The target is the phosphocarrier protein HPr from Fusibacter.

Target sequence: MEKNLILTAEAGFHARPASIFAKKAMEYSGDVTITFEGKEINGKSVMSILTLGAVCDSAITIKVVGEEEALMMDQLVEIVETMK

Starting nanobody, numbered sequentially along its chain: QVQLQESGGGLVQAGSSLRLACAATGSIGFIYVMGWYRQAPGKQRGMVAIIDSIRDTIYADSVKGRFTISRDNAKNTVYLQMNSLKPEDTATYYCHALVRPGPRSRGPVGQYWGQGTQVTVSS

Folding the sequences together gives this model.
């Protein structure tokens, strides 16, 4: 499943939220990917997330594929929506 | 056109400390993230520590409490203080930087690696 989000954190997808996101995604046995401006990266890798260059107001797409993907998506969306 | 120059590696006994430094030079722009990665023979390169422009830090679990990353933005330099070194810390340590044209610039982040500095910890 896929979900489109707008980043609202002033520093964008910076190191702290990237670490929280990647750590949560690492708990998942299936696939987690993020797409921004045509670049698709592994959502389980902090370095890959940081290379997106996604700043405040960036539109990103999260893709989750696997068992209980809706539950994982809800958890990842909460991280993005509550990041500062 | 950014060059990263590591220093401070060496051969030490277990329990010792080392401090690595990595200086960025050239047409630097805005250094968004700096960090240290390491690679032992036969293993993939792994993150050790990173520090971003607002000084948030991330550490690999294996080094938490023993290693400290810091940065001096005036010198465009990142440091890794490595305490209580173990034989398992033996690796080539690589400096890494992510660079933007400015702090709010959109688009692709420039990615740069140093040549590596060897750290060898004997028992």
């Amino acid at each position: 499943m896929e979900k489109n989000l707008i980043l609202t954190a002033e520093a964008g997808f910076h190191a702290r939220p990237a670490s929280i996101f990647a750590k949560k995604a690492m708990e998942y046995s299936g696939d987690v990917t993020i797409t921004f401006e045509g670049k698709e990266i592994n959502g389980k890798s902090v370095m890959s997330i940081l290379t997106l260059g996604a700043v405040c107001d960036s539109a990103i797409t999260i893709k989750v594929v696997g068992e209980e993907e809706a539950l994982m998506m809800d958890q990842l969306v909460e991280i993005v929506e509550t990041m500062k | 056109q950014v060059q990263l120059q590591e220093s401070g590696g060496g051969l030490v006994q277990a329990g010792s400390s080392l401090r690595l430094a990595c200086a960025a030079t050239g047409s630097i722009g805005f250094i968004y993230v700096m960090g240290w990665y390491r690679q032992a023979p036969g293993k993939q390169r792994g993150m050790v520590a990173i520090i971003d422009s607002i000084r948030d830090t991330i550490y690999a679990d294996s080094v938490k409490g023993r290693f400290t990353i810091s940065r001096d933005n005036a010198k465009n330099t990142v440091y890794l203080q490595m305490n209580s070194l173990k034989p398992e810390d033996t690796a080539t340590y690589y400096c890494h930087a992510l660079v933007r044209p400015g702090p709010r610039s959109r688009g692709p982040v420039g990615q740069y690696w140093g040549q590596g500095t060897q750290v060898t910890v004997s028992s």

All structures and effects described here are predictions from a structural model and remain unverified by experiment.

The first candidate carries I50L, D52I and D56E in CDR2. I50 grazes the target's A15, V46 and L50, D52 hydrogen-bonds to its A15 backbone, and D56 rests against its R16. With these replacements, the predicted association seems to deteriorate sharply. No reliable pose emerges, perhaps because an isoleucine side chain cannot make the aspartate's hydrogen bond. The starting sequence remains the working design.

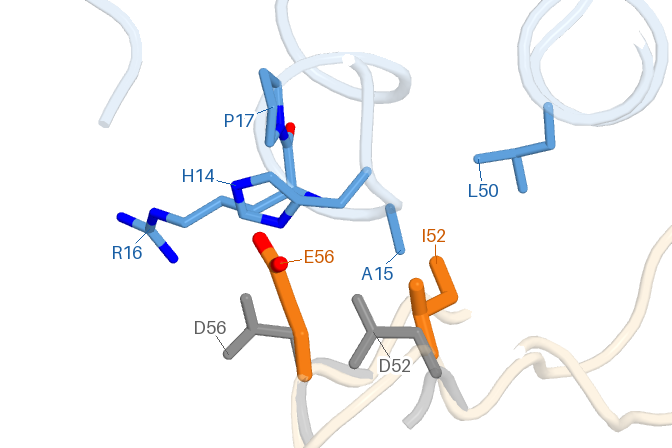
D52I and D56E overlaid on the earlier pose near target H14, A15 and R16, with old side chains gray, new ones orange and the target blue. Only one of the repeated predictions is pictured each time, with dashes for its possible hydrogen bonds; the text follows the consensus of the predictions, so the two can differ.

The next candidate combines I58D in CDR2 with V109A and Q111E in CDR3. I58 lies against target A15 and S19, while V109 and Q111 skim the surface around T51. This variant behaves in the model as a severely compromised binder and is discarded. Its placement is uncertain, and burying a charge at position 58 may contribute.

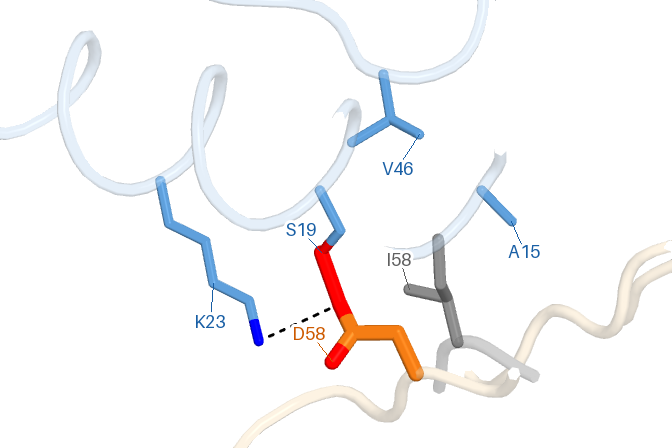
I58D near target A15, S19, K23 and V46.

Y32W in CDR1 is tested with R100K and R106K in CDR3. Y32 hydrogen-bonds to the target's F13 backbone and meets its L50, R100 brushes G53 to V55, and R106 leans on V55. The variant looks like a better predicted binder and becomes the working design. W32 covers target G53 and V55 and bonds to the L50 backbone. K100 and K106 bond to the backbones of G53 and D57, respectively, with K106 also meeting F36 and V55. A closer fit along this stretch probably helps, although no replacement is isolated.

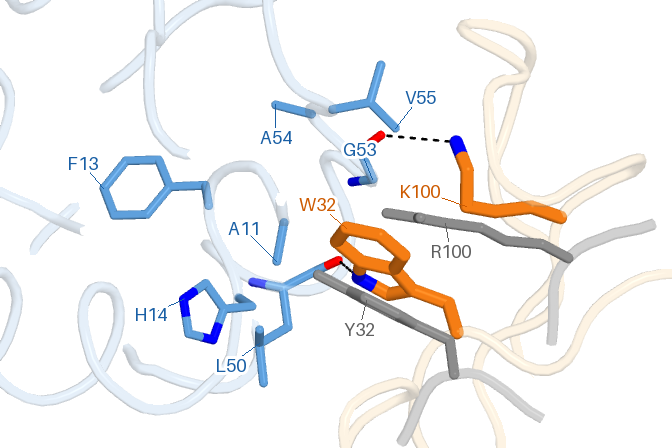
Y32W and R100K near target F13, L50, G53 and V55.

D56L and Q111Y follow. D56 now hydrogen-bonds to target H14, and Q111 lightly contacts target M47 and T51. With this pair, the modelled association seems to weaken greatly, and both are dropped. No dependable pose is found. Leucine cannot keep the hydrogen bond, but either side chain might also fit poorly.

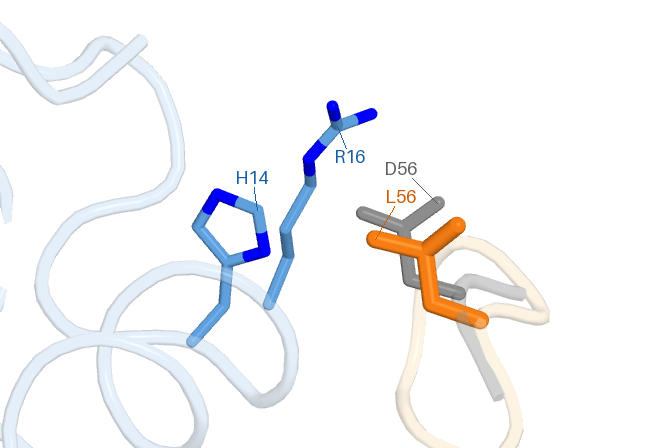
D56L beside target H14 and R16.

Another candidate pairs I50F with D56G, replacing the isoleucine that grazes target A15, V46 and L50 and the aspartate bonded to H14. It behaves as an improved binder in the prediction, and both replacements are kept. F50 settles against target M47, while G56 only brushes A15. The binder's I58 trades target S19 for V46, and its Y37 leaves M47. An aromatic ring plausibly suits the methionine, and the bond from D56 appears dispensable in this combination.

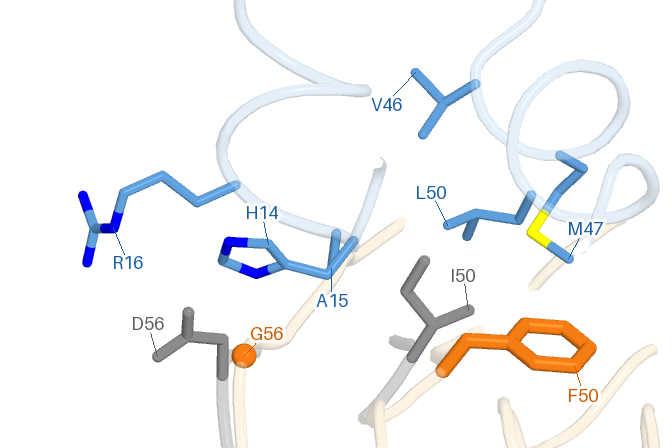
D56G and I50F near target H14, A15, V46 and M47.

G107A alters a CDR3 residue with no persistent contact to the target. The variant looks like a better predicted binder than the working design and succeeds it. A107 makes no lasting contact either, so the interface offers no explanation, though alanine may stiffen the loop.

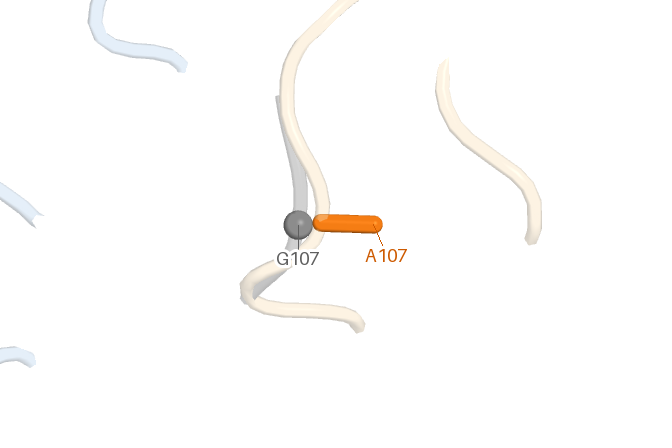
G107A, with no target residue close enough to draw.

S53M, K100Q and V109H come next. The binder's S53 has no stable partner, K100 bonds to the target's G53 backbone, and V109 rests on T51. With these replacements, the computed association seems to deteriorate markedly, and none is retained. The model cannot place the binder reliably. Losing the lysine's charge or crowding T51 could be responsible.

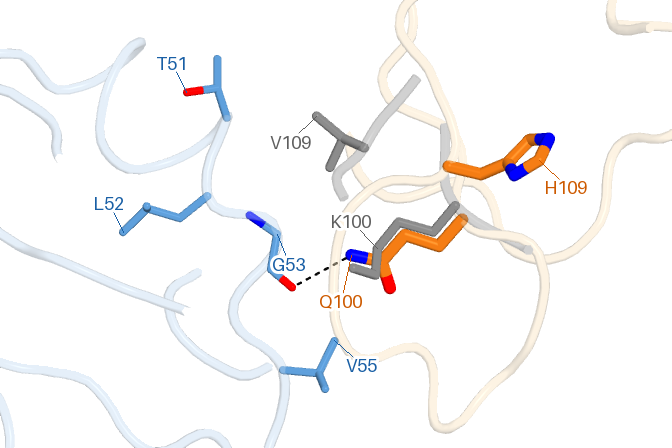
K100Q and V109H near target T51, G53 and V55.

The following candidate carries W32V, R55G in CDR2 and G110R in CDR3. W32 contacts target F13, G53 and V55 and bonds to the L50 backbone, whereas R55 and G110 have no regular partners. It behaves as an improved binder in the model and becomes the working design. The pose shifts, with V32 still against G53 and V55, and G55 and R110 still unengaged. Binder F50 gains target T51, I58 gains L50, and K100 forms a salt bridge with E37, although D52 loses a hydrogen bond to H14 and L98 leaves L50. The smaller valine may permit this seating, but it is not tested alone.

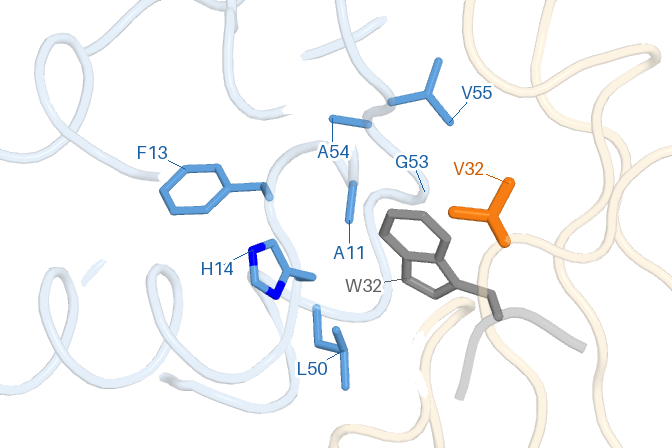
W32V near target F13, L50, G53 and V55.

I54F and Y59W enlarge CDR2 residues, of which I54 lies against target A11 and H14 and Y59 skims target M47. The variant looks like a far worse predicted binder and is set aside. F54 keeps the same partners, but W59 has none. The pose moves, parting V32 from target G53 and V55 and the binder's framework M47 from the target's M47. The added bulk may disturb the seating.

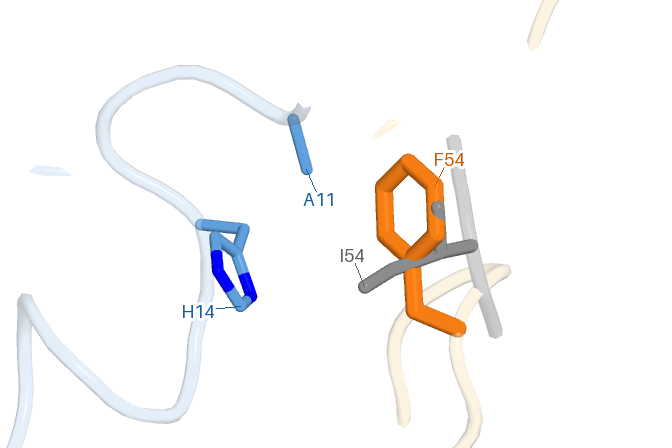
I54F beside target A11 and H14.

V32W and F50I restore earlier residues, accompanied by V109A. V32 contacts target G53 and V55, F50 covers M47 and T51, and V109 meets G53 while its backbone bonds to E37. With these replacements, the predicted association seems to decline steeply, so the working design stands. In a shifted pose, W32 regains its bond to target L50 and the A109 backbone bonds to T51, but I50 only grazes M47 and L50. The recovered hydrogen bond apparently does not offset the poorer hydrophobic fit.

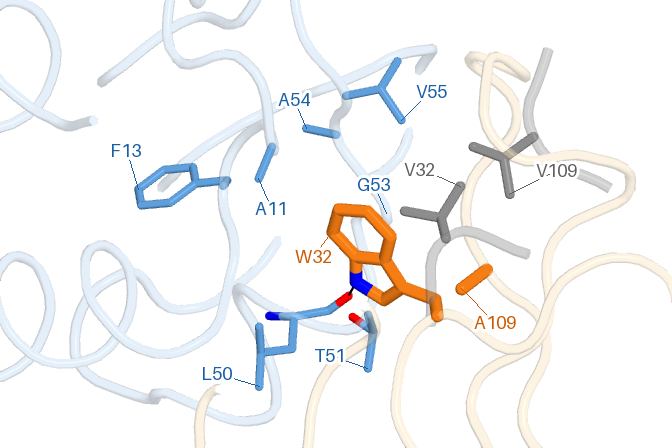
V32W and V109A near target L50, T51, G53 and V55.

F30L in CDR1 is combined with R104W in CDR3. F30 brushes target V55, while R104 lies against C56 and forms a salt bridge with D57. The variant behaves as a badly compromised binder in the model and is rejected. Neither new residue holds a contact, and the lost charge pair is the likelier cause.

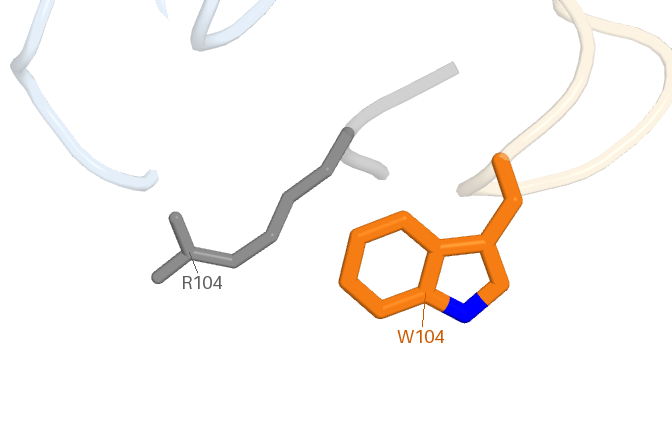
R104W, with the old binder overlaid on the new pose and no target residue close enough to draw.

D52G and L98F are tried together. D52 meets target H14 and bonds to the A15 backbone, and L98 in CDR3 rests on T51. This variant looks like a much worse predicted binder and is not adopted. Its pose is unresolved. Glycine removes the bonding side chain, and phenylalanine may be too large beside T51.

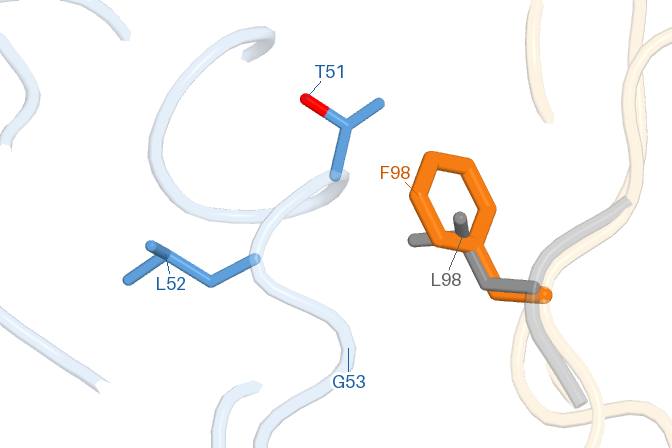
L98F overlaid on the earlier pose near target T51, L52 and G53.

P103N and V109F both affect CDR3, where P103 skims target V55 and C56 and V109 engages E37 and G53. With this pair, the modelled association seems to worsen greatly, and neither is kept. No trustworthy pose results, possibly because the loop loses proline's rigidity or cannot accommodate the ring.

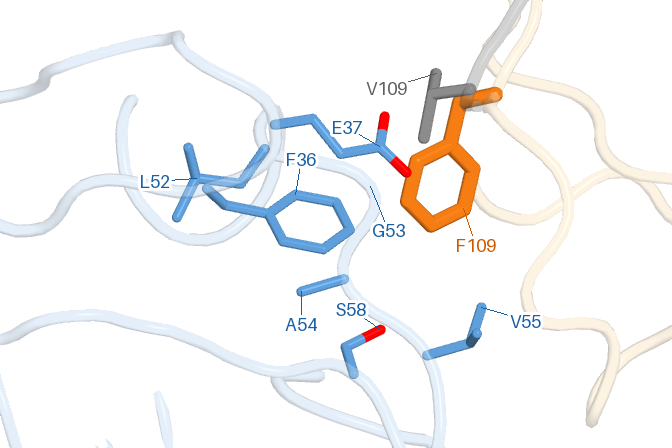
V109F overlaid on the earlier pose near target F36, E37, G53 and V55.

A further candidate carries K100R, R104Y and P108G. K100 pairs with target E37 and touches V55, R104 pairs with D57, and P108 grazes E37. It behaves as a heavily compromised binder in the prediction and is discarded. R100 and Y104 only brush the surface around V55, G108 makes no lasting contact, and the shifted pose draws V32 off G53 and V55. The loss of both salt bridges probably matters, and arginine does not stand in for lysine here.

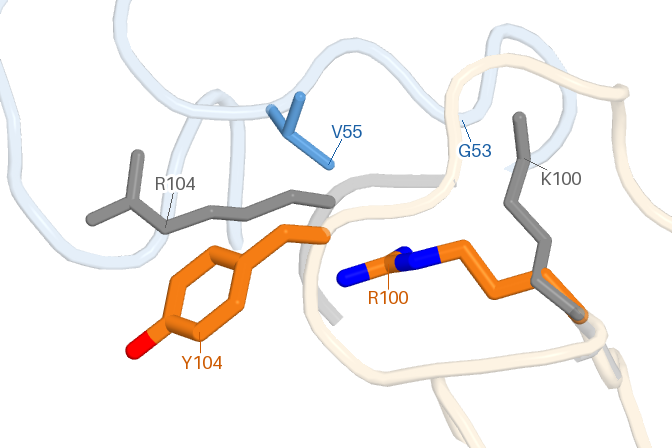
K100R and R104Y near target G53 and V55, with the old binder overlaid on the new pose.

F50M, D52S and L98N replace the ring on target M47 and T51, the aspartate bonded to A15 and the leucine on T51. The variant looks like a far worse predicted binder, leaving the working design unchanged. It has no convincing placement, perhaps because hydrophobic cover and a polar anchor are weakened together.

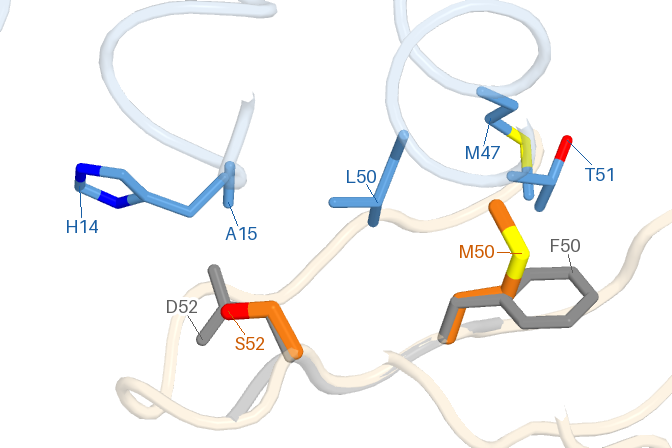
F50M and D52S overlaid on the earlier pose near target H14, A15, M47 and T51.

I58M alone changes the residue nestled among target A15, V46, M47 and L50. With this replacement, the computed association seems to deteriorate sharply, and isoleucine stays. M58 retains only V46. Since methionine is also hydrophobic, the site probably favors isoleucine's compact, branched shape.

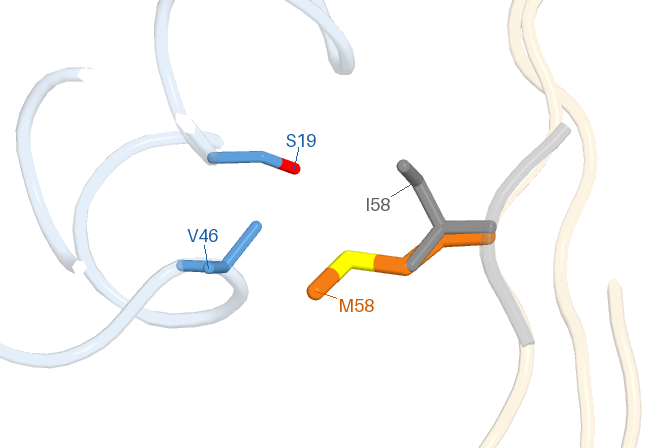
I58M near target S19 and V46, with the old binder overlaid on the new pose.

D52H is combined with K100V and P103Y. D52 bonds to the target's A15 backbone, K100 pairs with E37, and P103 skims V55 and C56. The variant behaves as a severely compromised binder in the model and is dropped. It docks differently, with H52 on target V46, V100 on A15 and Y103 on R16, suggesting that the replaced residues help fix the orientation.

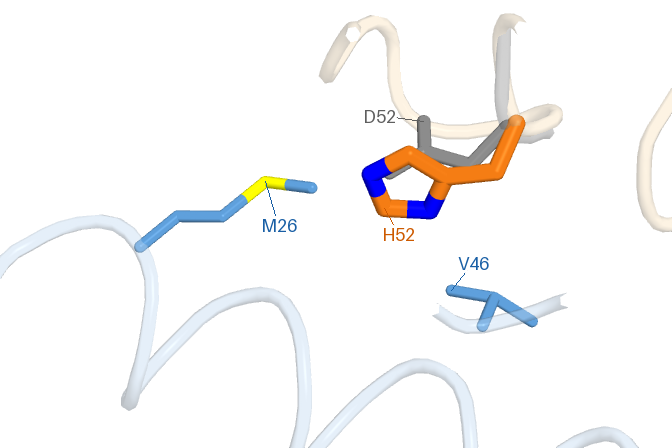
D52H near target M26 and V46, with the old binder overlaid on the new pose.

The best design overall carries Y32V, I50F, R55G, D56G, R100K, R106K, G107A and G110R. It is predicted to bind far better than the starting nanobody, with a confidently modelled interface.

Final sequence: QVQLQESGGGLVQAGSSLRLACAATGSIGFIVVMGWYRQAPGKQRGMVAFIDSIGGTIYADSVKGRFTISRDNAKNTVYLQMNSLKPEDTATYYCHALVKPGPRSKAPVRQYWGQGTQVTVSS

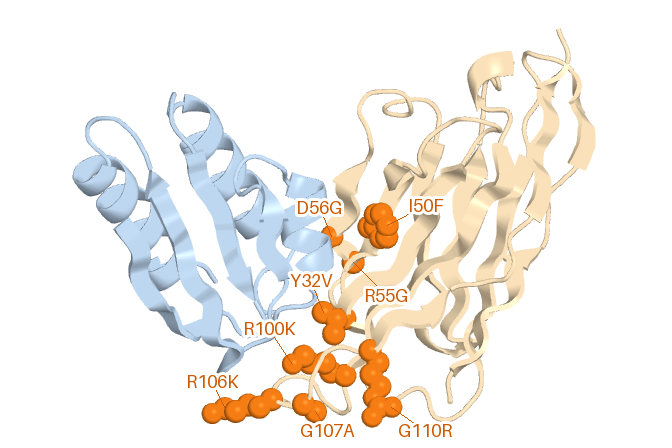
The final complex, with the target pale blue, the binder pale orange and side chains that differ from the start shown as orange spheres.

The predictions favor a binder that covers the target's V46, M47, L50 and T51 with well-fitted hydrophobic side chains: aromatic F50 and branched I58, supported by the binder's V33, M47 and L98. Compact V32 and V109 suit target G53, with V32 also reaching V55. Near the target's A11, H14 and A15, the model favors I54 and an aspartate at 52 that bonds to the backbone. In CDR3, K100 and R104 supply positive charges for target E37 and D57, and alanine is preferred to glycine at 107.

The predictions discourage removing these polar anchors, changing the shape of I58, or adding bulk at 54, 98 and 109. Of these cautions, only the one on I58 rests on an isolated replacement, and the others are inferred from combinations.